# Fitting a minibinder to the helices and loops of a histidine kinase

A site that mixes exposed aromatic rings with polar groups poses an awkward chemical problem. A binder has to cover the greasy surface without stripping water from charges and hydrogen-bonding groups that then find no partner. Here that site belongs to a sensor histidine kinase from Culturomica, possibly a single domain of it, and the binder is a helical miniprotein of 86 residues. All the structures and binding effects that follow are computed, and none is measured.

Target sequence: MHRSSYDIESRSTELINEFRIIYNEKKITFSLDIPPNTELLYVDPFYFDNCLRNLFDNAIKYSGNEPIITMACTQSEEKTSIIITDNGIGISRNNRKKVFRSFFRSAEAPVVKGHGIGLAFVRQIVKIHGGKLDLQSVPEKGSTFTITLPNKIVKS

Starting binder: SEEEAFEELQEGVIKSLRRLKDIVDEFIAKADSPEVKKAAEKVILAIVFSFMTGTADVDPEEFAAMSDEELKEYFLENLAEYLAAQ

This is the structural model for those sequences.
């Protein structure tokens, strides 16, 4: 794990541009609420790009033909929160554990398709960075994924 | 149990992805061409994403069992395909 400075705004903008091309048949509304003086994160950019890519892809895939996706970033002196909200179908209480489950062999039931190691990957990478991943969701109201990271490692 | 088997497979795939990333970083450090370096960065990102979304062209059990030599070969095949498509 090789952490370095990470500009959440520029990296997210690049991802949004990619997803507009990939999902050009959908009417996607992306909103970034990242203050211009937001401090750089201290994460491994390779793994963190993949975390954001997974969360955006999930938000789009489960939001029908007119996804509305908001990403907000808030910082205190100790923590940075990255909040990704969608207007998708939401996740029932009974299914919340299942969204963190790894997918199993592609030769089996259709549940294997559309379920990779994605959210389990995000949770592990965030945990390795000393943070946590939280999910709030209401069926038919959409989902909110919150990544909370400590700010840069402090020498005391 | 079935849950333990899922967790072991998940860990195995993630370990192979981390080993593959280290292999690709070494490849990038030795590469002479900026074009090849940029392509390698895009290819490793695409491979990771394919396993995250369940769209990879290799079974997760097979990928989790790959040696470093097999992981490098898998990467180089994808890199060649990417470069040919440019």
């Amino acid at each position: 794990m090789h952490r370095s400075s990470y500009d959440i705004e520029s990296r997210s903008t690049e991802l949004i541009n990619e997803f507009r091309i990939i999902y050009n048949e959908k009417k996607i509304t992306f909103s970034l609420d990242i203050p211009p003086n937001t401090e750089l994160l201290y994460v491994d950019p390779f793994y963190f790009d993949n975390c954001l890519r997974n969360l955006f892809d999930n938000a789009i895939k489960y939001s029908g033909n007119e996804p509305i996706i908001t990403m907000a970033c808030t910082q205190s002196e100790e923590k940075t929160s990255i909040i990704i909200t969608d207007n998708g179908i939401g996740i029932s209480r009974n299914n919340r554990k299942k969204v963190f489950r790894s997918f199993f062999r592609s030769a089996e039931a259709p549940v294997v398709k559309g379920h990779g190691i994605g959210l389990a990957f995000v949770r592990q990478i965030v945990k390795i960075h000393g943070g946590k991943l939280d999910l709030q969701s209401v069926p038919e109201k959409g989902s909110t994924f919150t990544i909370t990271l400590p700010n840069k490692i402090v020498k005391s | 149990s079935e849950e333990e088997a899922f967790e072991e497979l998940q860990e195995g795939v993630i370990k192979s992805l981390r080993r593959l990333k280290d292999i690709v970083d070494e490849f990038i450090a030795k590469a002479d061409s900026p074009e090849v370096k940029k392509a390698a960065e895009k290819v490793i990102l695409a491979i990771v994403f394919s396993f995250m979304t369940g769209t990879a062209d290799v079974d997760p059990e097979e990928f989790a069992a790959m040696s470093d030599e097999e992981l490098k070969e898998y990467f180089l095949e994808n890199l060649a395909e990417y470069l040919a498509a440019q």

In the starting model, the binder's first helix lies against target Y47, I117, A120 and F121 and reaches the loop at target S102. Its second helix covers target F46, N50 and R53, while the backbone of binder F51 and M52 hydrogen-bonds to the backbone of target I117 and G118. The third helix touches target F103 and R105.

Each round makes a substitution in the reference, meaning the best design so far, and is judged against it.

## The two main helices

The first round tries E11R, which ranks worse than the starting design. Binder E11, on the first helix, only grazes target Q124, yet with arginine there the model cannot place the binder with confidence. Reversing the charge may upset the local electrostatics, but so faint a contact does not explain the result. Glutamate stays.

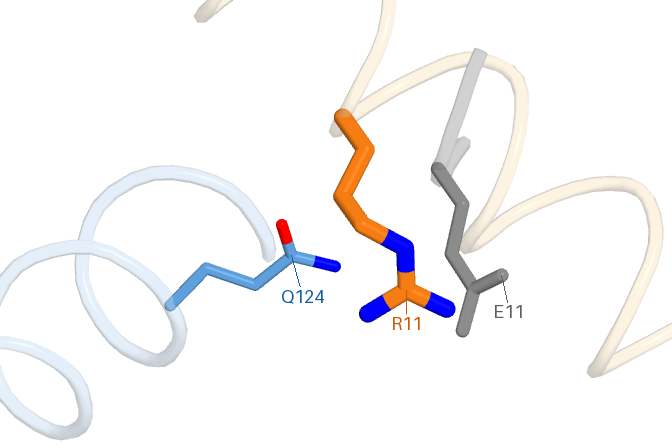
E11R beside target Q124, with the old side chain in gray, the new one in orange and target residues in blue. The close-ups each come from a single predicted structure, whose polar contacts are dashed; the discussion ignores those that don't recur across predictions.

F49Y leaves the ranking about where it was. On the second helix, binder F49 rests against target R53 and D57, whereas tyrosine hydrogen-bonds to D57. The pose shifts as well: the first helix picks up contacts with target Y47, F103 and Q124, while binder L45 leaves target F46 and binder P60 leaves target F103. The gains and losses may simply cancel, and phenylalanine is kept.

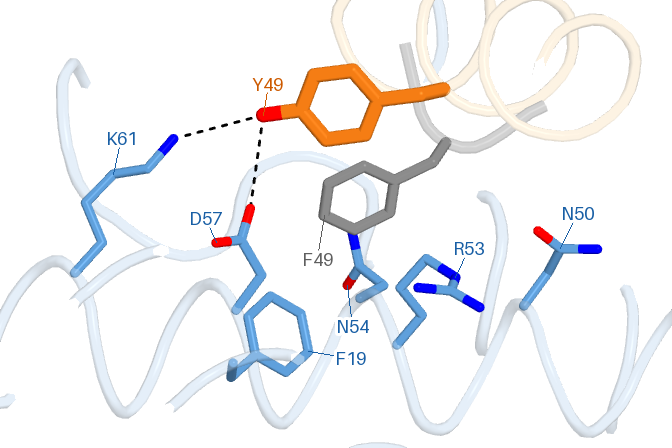
F49Y with target N50, R53, N54 and D57.

With R18M, predicted binding is much stronger. Arginine and methionine both pack against target Y47 from this spot on the first helix, so the partner does not change. The likely difference is chemical: methionine offers a flexible, nonpolar chain without a charge that must stay solvated beside the ring. That is an inference, since the contacts alone do not account for so large a gain. The M18 design becomes the reference.

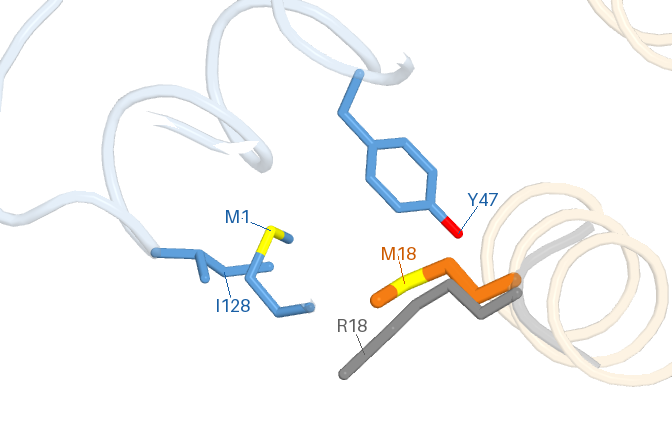
R18M with target M1, Y47 and I128.

I44F has a strongly negative predicted effect. Binder I44, on the second helix, sits against target F46, and once it becomes phenylalanine no reliable pose emerges. Pairing aromatic rings can look attractive on paper, but a rigid ring probably cannot fit the space that isoleucine fills. The reference keeps I44.

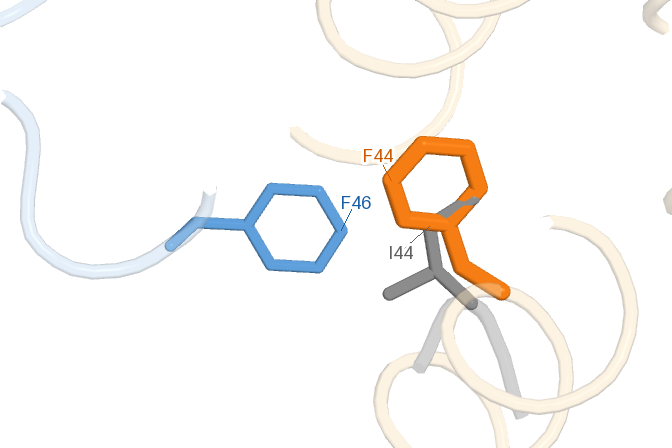
I44F next to target F46.

## Around the target's F103 loop and F46 patch

Q10E ranks better. In the current reference, binder Q10 on the first helix packs only against target A120, without the hydrogen bond to target S102 seen in the starting model. Glutamate makes that bond and packs against S102 and F103 as well as A120. Elsewhere, binder A56 gains a backbone hydrogen bond to target K113, and binder M52 loses touch with target N54. A carboxylate is a strong hydrogen-bond acceptor and may hold the loop more securely than an amide. E10 joins M18 in the reference.

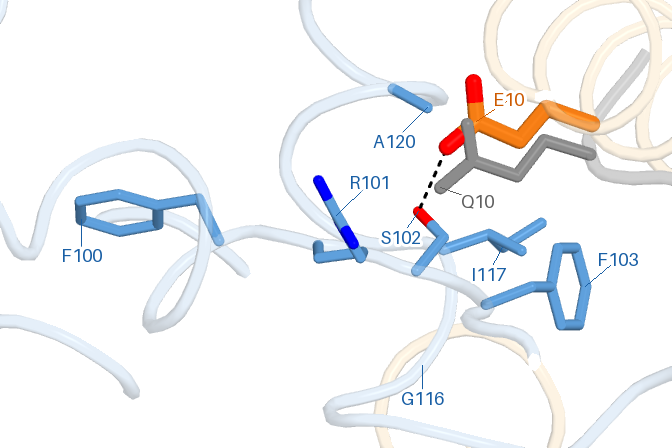
Q10E with target R101, S102, F103, I117 and A120.

For L9Y, predicted binding is weaker. Tyrosine packs against target F103 just as leucine does, but its surroundings rearrange. Binder F6 and E10 now touch target R101, and binder V48 reaches target F121. Meanwhile E10 loses target F103, binder L45 loses target F46, and the hydrogen bond to target K113 disappears. The larger ring may be nudging the first helix off its seat, so leucine remains.

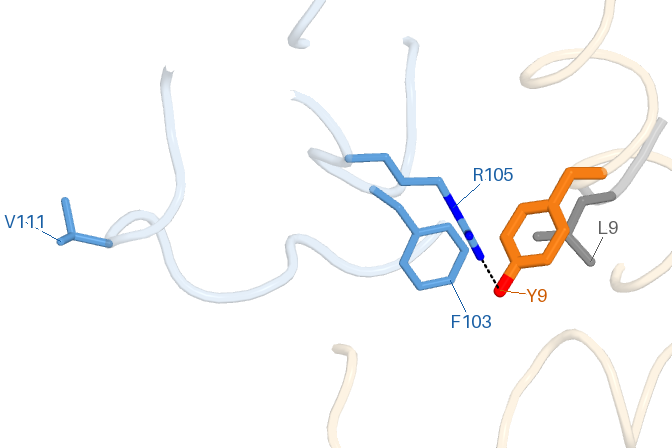
L9Y with target F103, R105 and V111.

The predicted effect of L45G is positive. Binder L45 packs against target F46 from the second helix, and glycine hardly touches it. Binder V48 gains a contact with target F121, while binder F6 gives up one with target R105. Glycine usually destabilizes a helix, but removing the side chain may let this one settle more comfortably against the target. G45 is carried forward with E10 and M18.

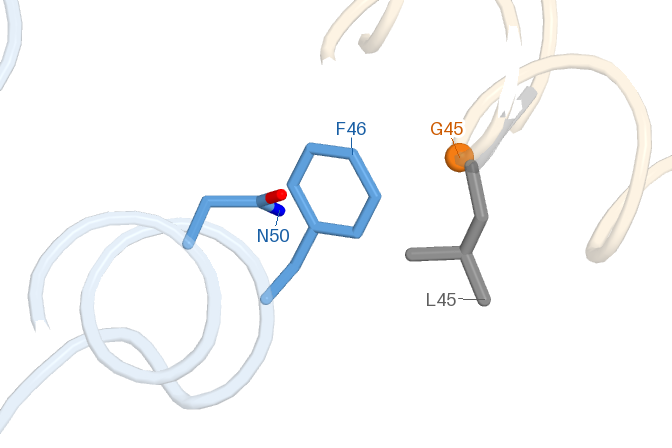
L45G with target F46 and N50.

F6E ranks about level with the new reference. Near the start of the first helix, binder F6 lies against target F103 and F104, and glutamate trades these for contact with target R101. Either the new contact compensates, or the aromatic packing contributes little. F6 is retained.

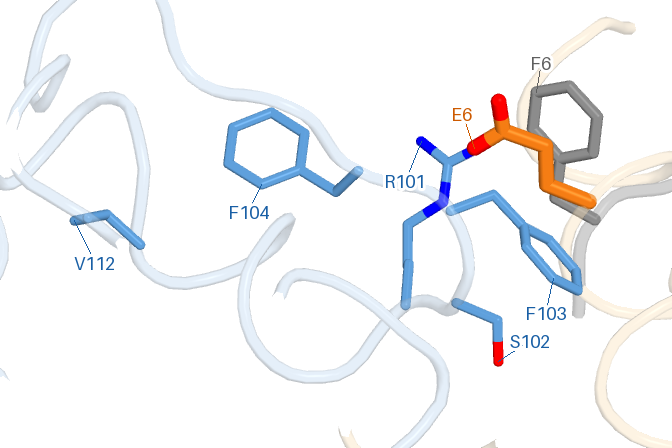
F6E with target R101, S102, F103 and F104.

## The binder's loop and outer surface

G54S makes no appreciable difference to predicted binding. Binder G54, in the loop after the second helix, brushes target G114, H115 and G116. Serine packs against target K113, and a salt bridge appears between binder E2 and target R105. The loop evidently has room for a small side chain, but nothing is gained and glycine stays.

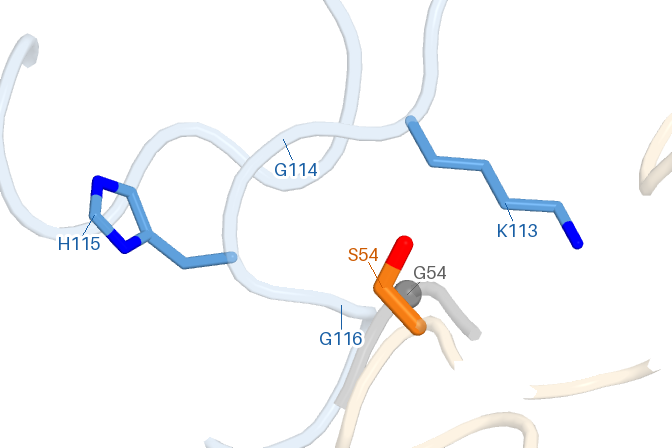
G54S alongside target K113, G114, H115 and G116.

The predicted effect of E35A is neutral. Neither glutamate nor alanine makes a lasting contact with the target from this part of the second helix, so there is little for the substitution to alter. The reference is unchanged.

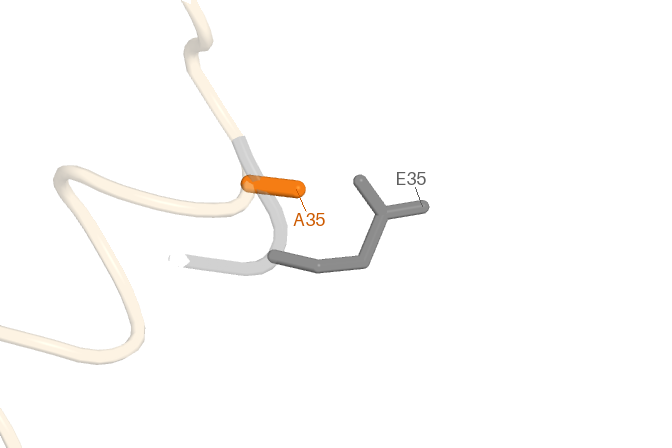
E35A, with no target residue near enough to be drawn.

With E61Q, the ranking holds steady. Binder E61, on the third helix, forms a salt bridge with target R105 in the starting model, but has no persistent partner in the current reference. Glutamine finds none either, which probably explains why the charge can go without cost. E61 stays.

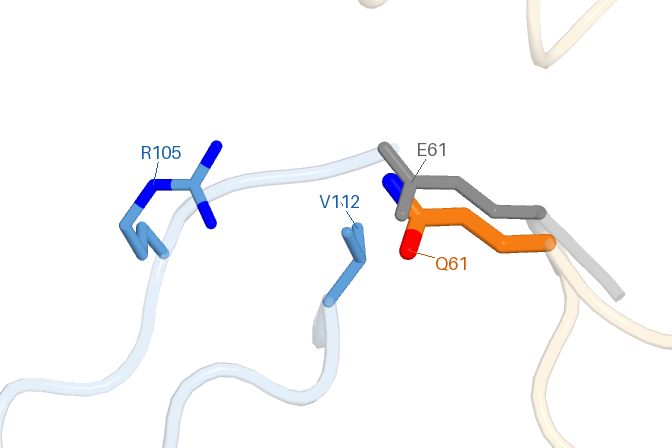
E61Q with target R105 and V112.

## Around target I117 and F121

I14Y ranks far worse. Binder I14 fits against target A120, F121 and Q124 from the middle of the first helix. Tyrosine keeps F121 and Q124 but loses A120, and binder E10 comes away from target F103. A new salt bridge between binder E3 and target R101 does not make up the difference. The ring is probably too bulky for this shallow seat and displaces the helix, so isoleucine is kept.

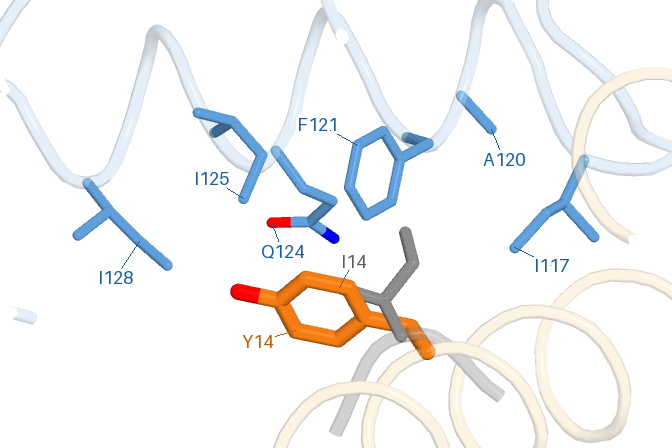
I14Y with target I117, A120, F121 and Q124.

Predicted binding is essentially unchanged by D59N. Binder D59, in the loop before the third helix, barely reaches target V111, and asparagine makes no steady contact. The charge seems unimportant this far out, and the substitution is not adopted.

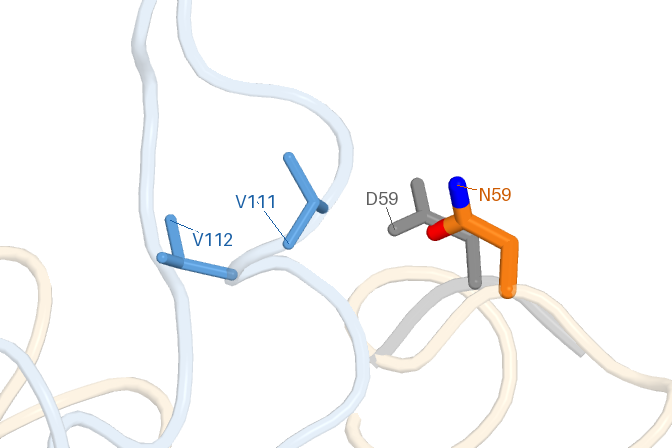
D59N with target V111 and V112.

E10M has a negative predicted effect. Methionine packs against target I117 and A120, but gives up glutamate's hydrogen bond to target S102 and its packing on S102 and F103. Binder V13 also loses its contact with target I117. Glutamate now outranks both glutamine and methionine, which suggests that this position needs a strong acceptor facing the loop more than extra nonpolar surface. E10 remains.

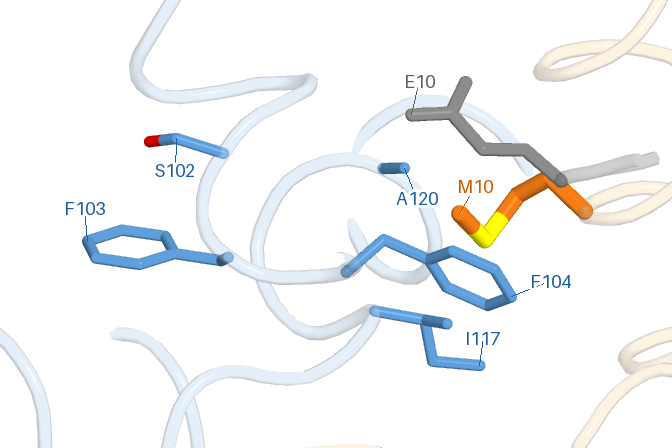
E10M with target S102, F103, I117 and A120.

F51Y ranks much the same as the reference. At the end of the binder's second helix, both rings pack against target I117, and both residues make the same backbone hydrogen bond to it. A salt bridge forms between binder E2 and target R105, but the added hydroxyl finds no partner on the target. Phenylalanine stays.

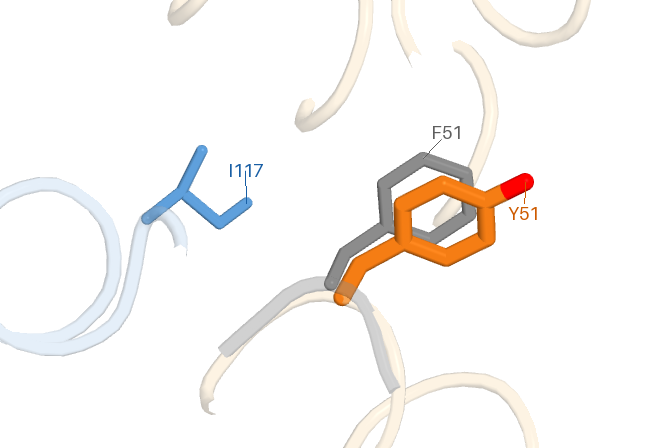
F51Y beside target I117.

L17Y makes predicted binding much weaker. Binder L17, on the first helix, only skims target Y47 and I117, which might suggest room to grow. Tyrosine does reach target F121, but binder M52 loses its packing on target G118 and binder F6 loses target F104. The ring may act as a wedge that disturbs both main helices. The reference keeps leucine.

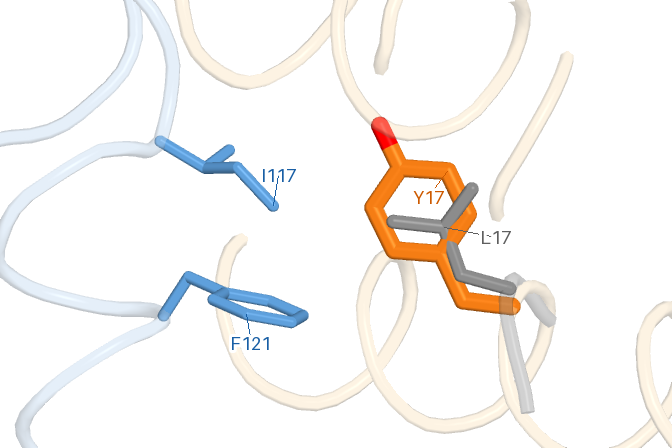
L17Y with target I117 and F121.

## The tip of the first helix

E2D has no clear predicted effect. Neither acid holds a steady contact with the target from the binder's N-terminal end. Neighbouring binder E3 gains a salt bridge with target K97, but such exposed charge pairs are often worth little in water. E2 is retained.

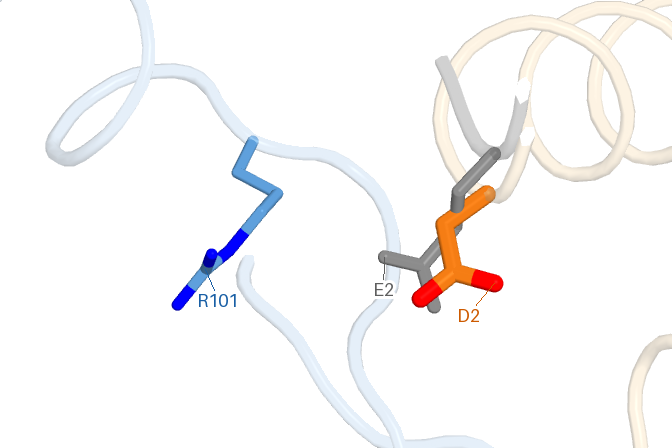
E2D near target R101.

For F6V, predicted binding stays about the same. Valine keeps the contact with target F103 and drops the one with target F104. Since glutamate is also tolerated here, the binder appears not to depend on a ring at position 6. The reference again keeps F6.

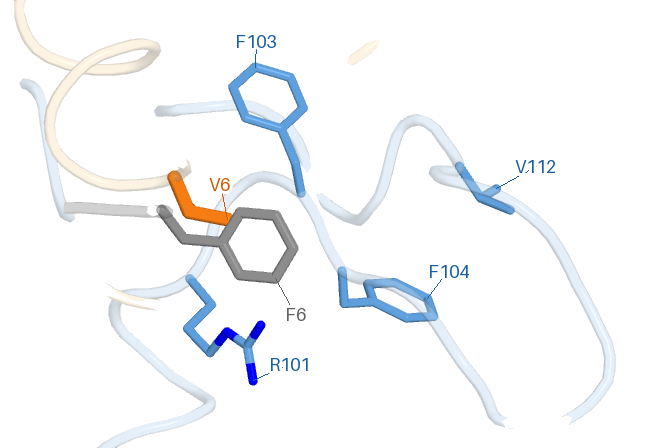
F6V with target R101, F103 and F104.

## What this target wants from a binder

The best design overall is Q10E+R18M+L45G. It ranks far better than the start, and its interface is modelled with confidence.

Final binder: SEEEAFEELEEGVIKSLMRLKDIVDEFIAKADSPEVKKAAEKVIGAIVFSFMTGTADVDPEEFAAMSDEELKEYFLENLAEYLAAQ

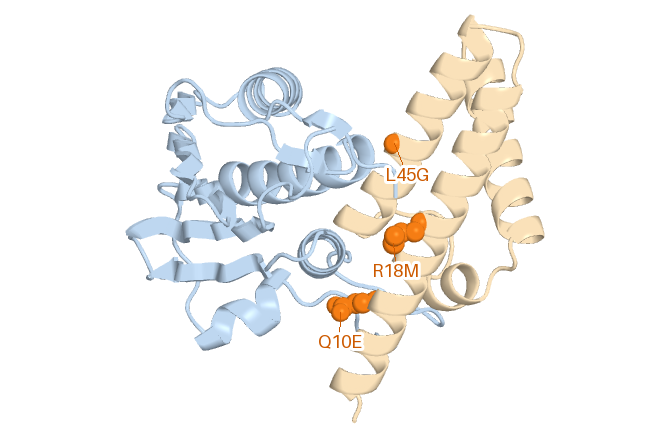
The whole final complex, with the target in pale blue, the binder in pale orange and the side chains that differ from the start as orange spheres.

The predictions favor a closely fitted nonpolar face with a few well-placed hydrogen bonds. On the binder's first helix, they prefer uncharged methionine at position 18, which in the final model touches target I128 as well as Y47. Position 14 suits a compact aliphatic side chain against target A120, F121 and Q124, and position 10 suits a carboxylate that bonds to target S102. Leucine is preferred to tyrosine at positions 9 and 17.

On the second helix, the predictions favor isoleucine at position 44 against target F46, and glycine over leucine beside it at 45. Positions 49 and 51 accept either phenylalanine or tyrosine. Binder V48 and M52 cover target N50 and F121, and the backbone of positions 51 and 52 pairs with target I117 and G118. V48 and M52 are never varied, so their importance is inferred from the structure alone, as is that of binder V13, K21 and P60.

The substitutions tried at binder positions 2, 6, 35, 54, 59 and 61 barely matter, even when a new salt bridge appears at the edge. What the predictions disfavor is arginine at 11, methionine at 10 and, above all, aromatic rings in place of the aliphatic side chains at 9, 14, 17 and 44.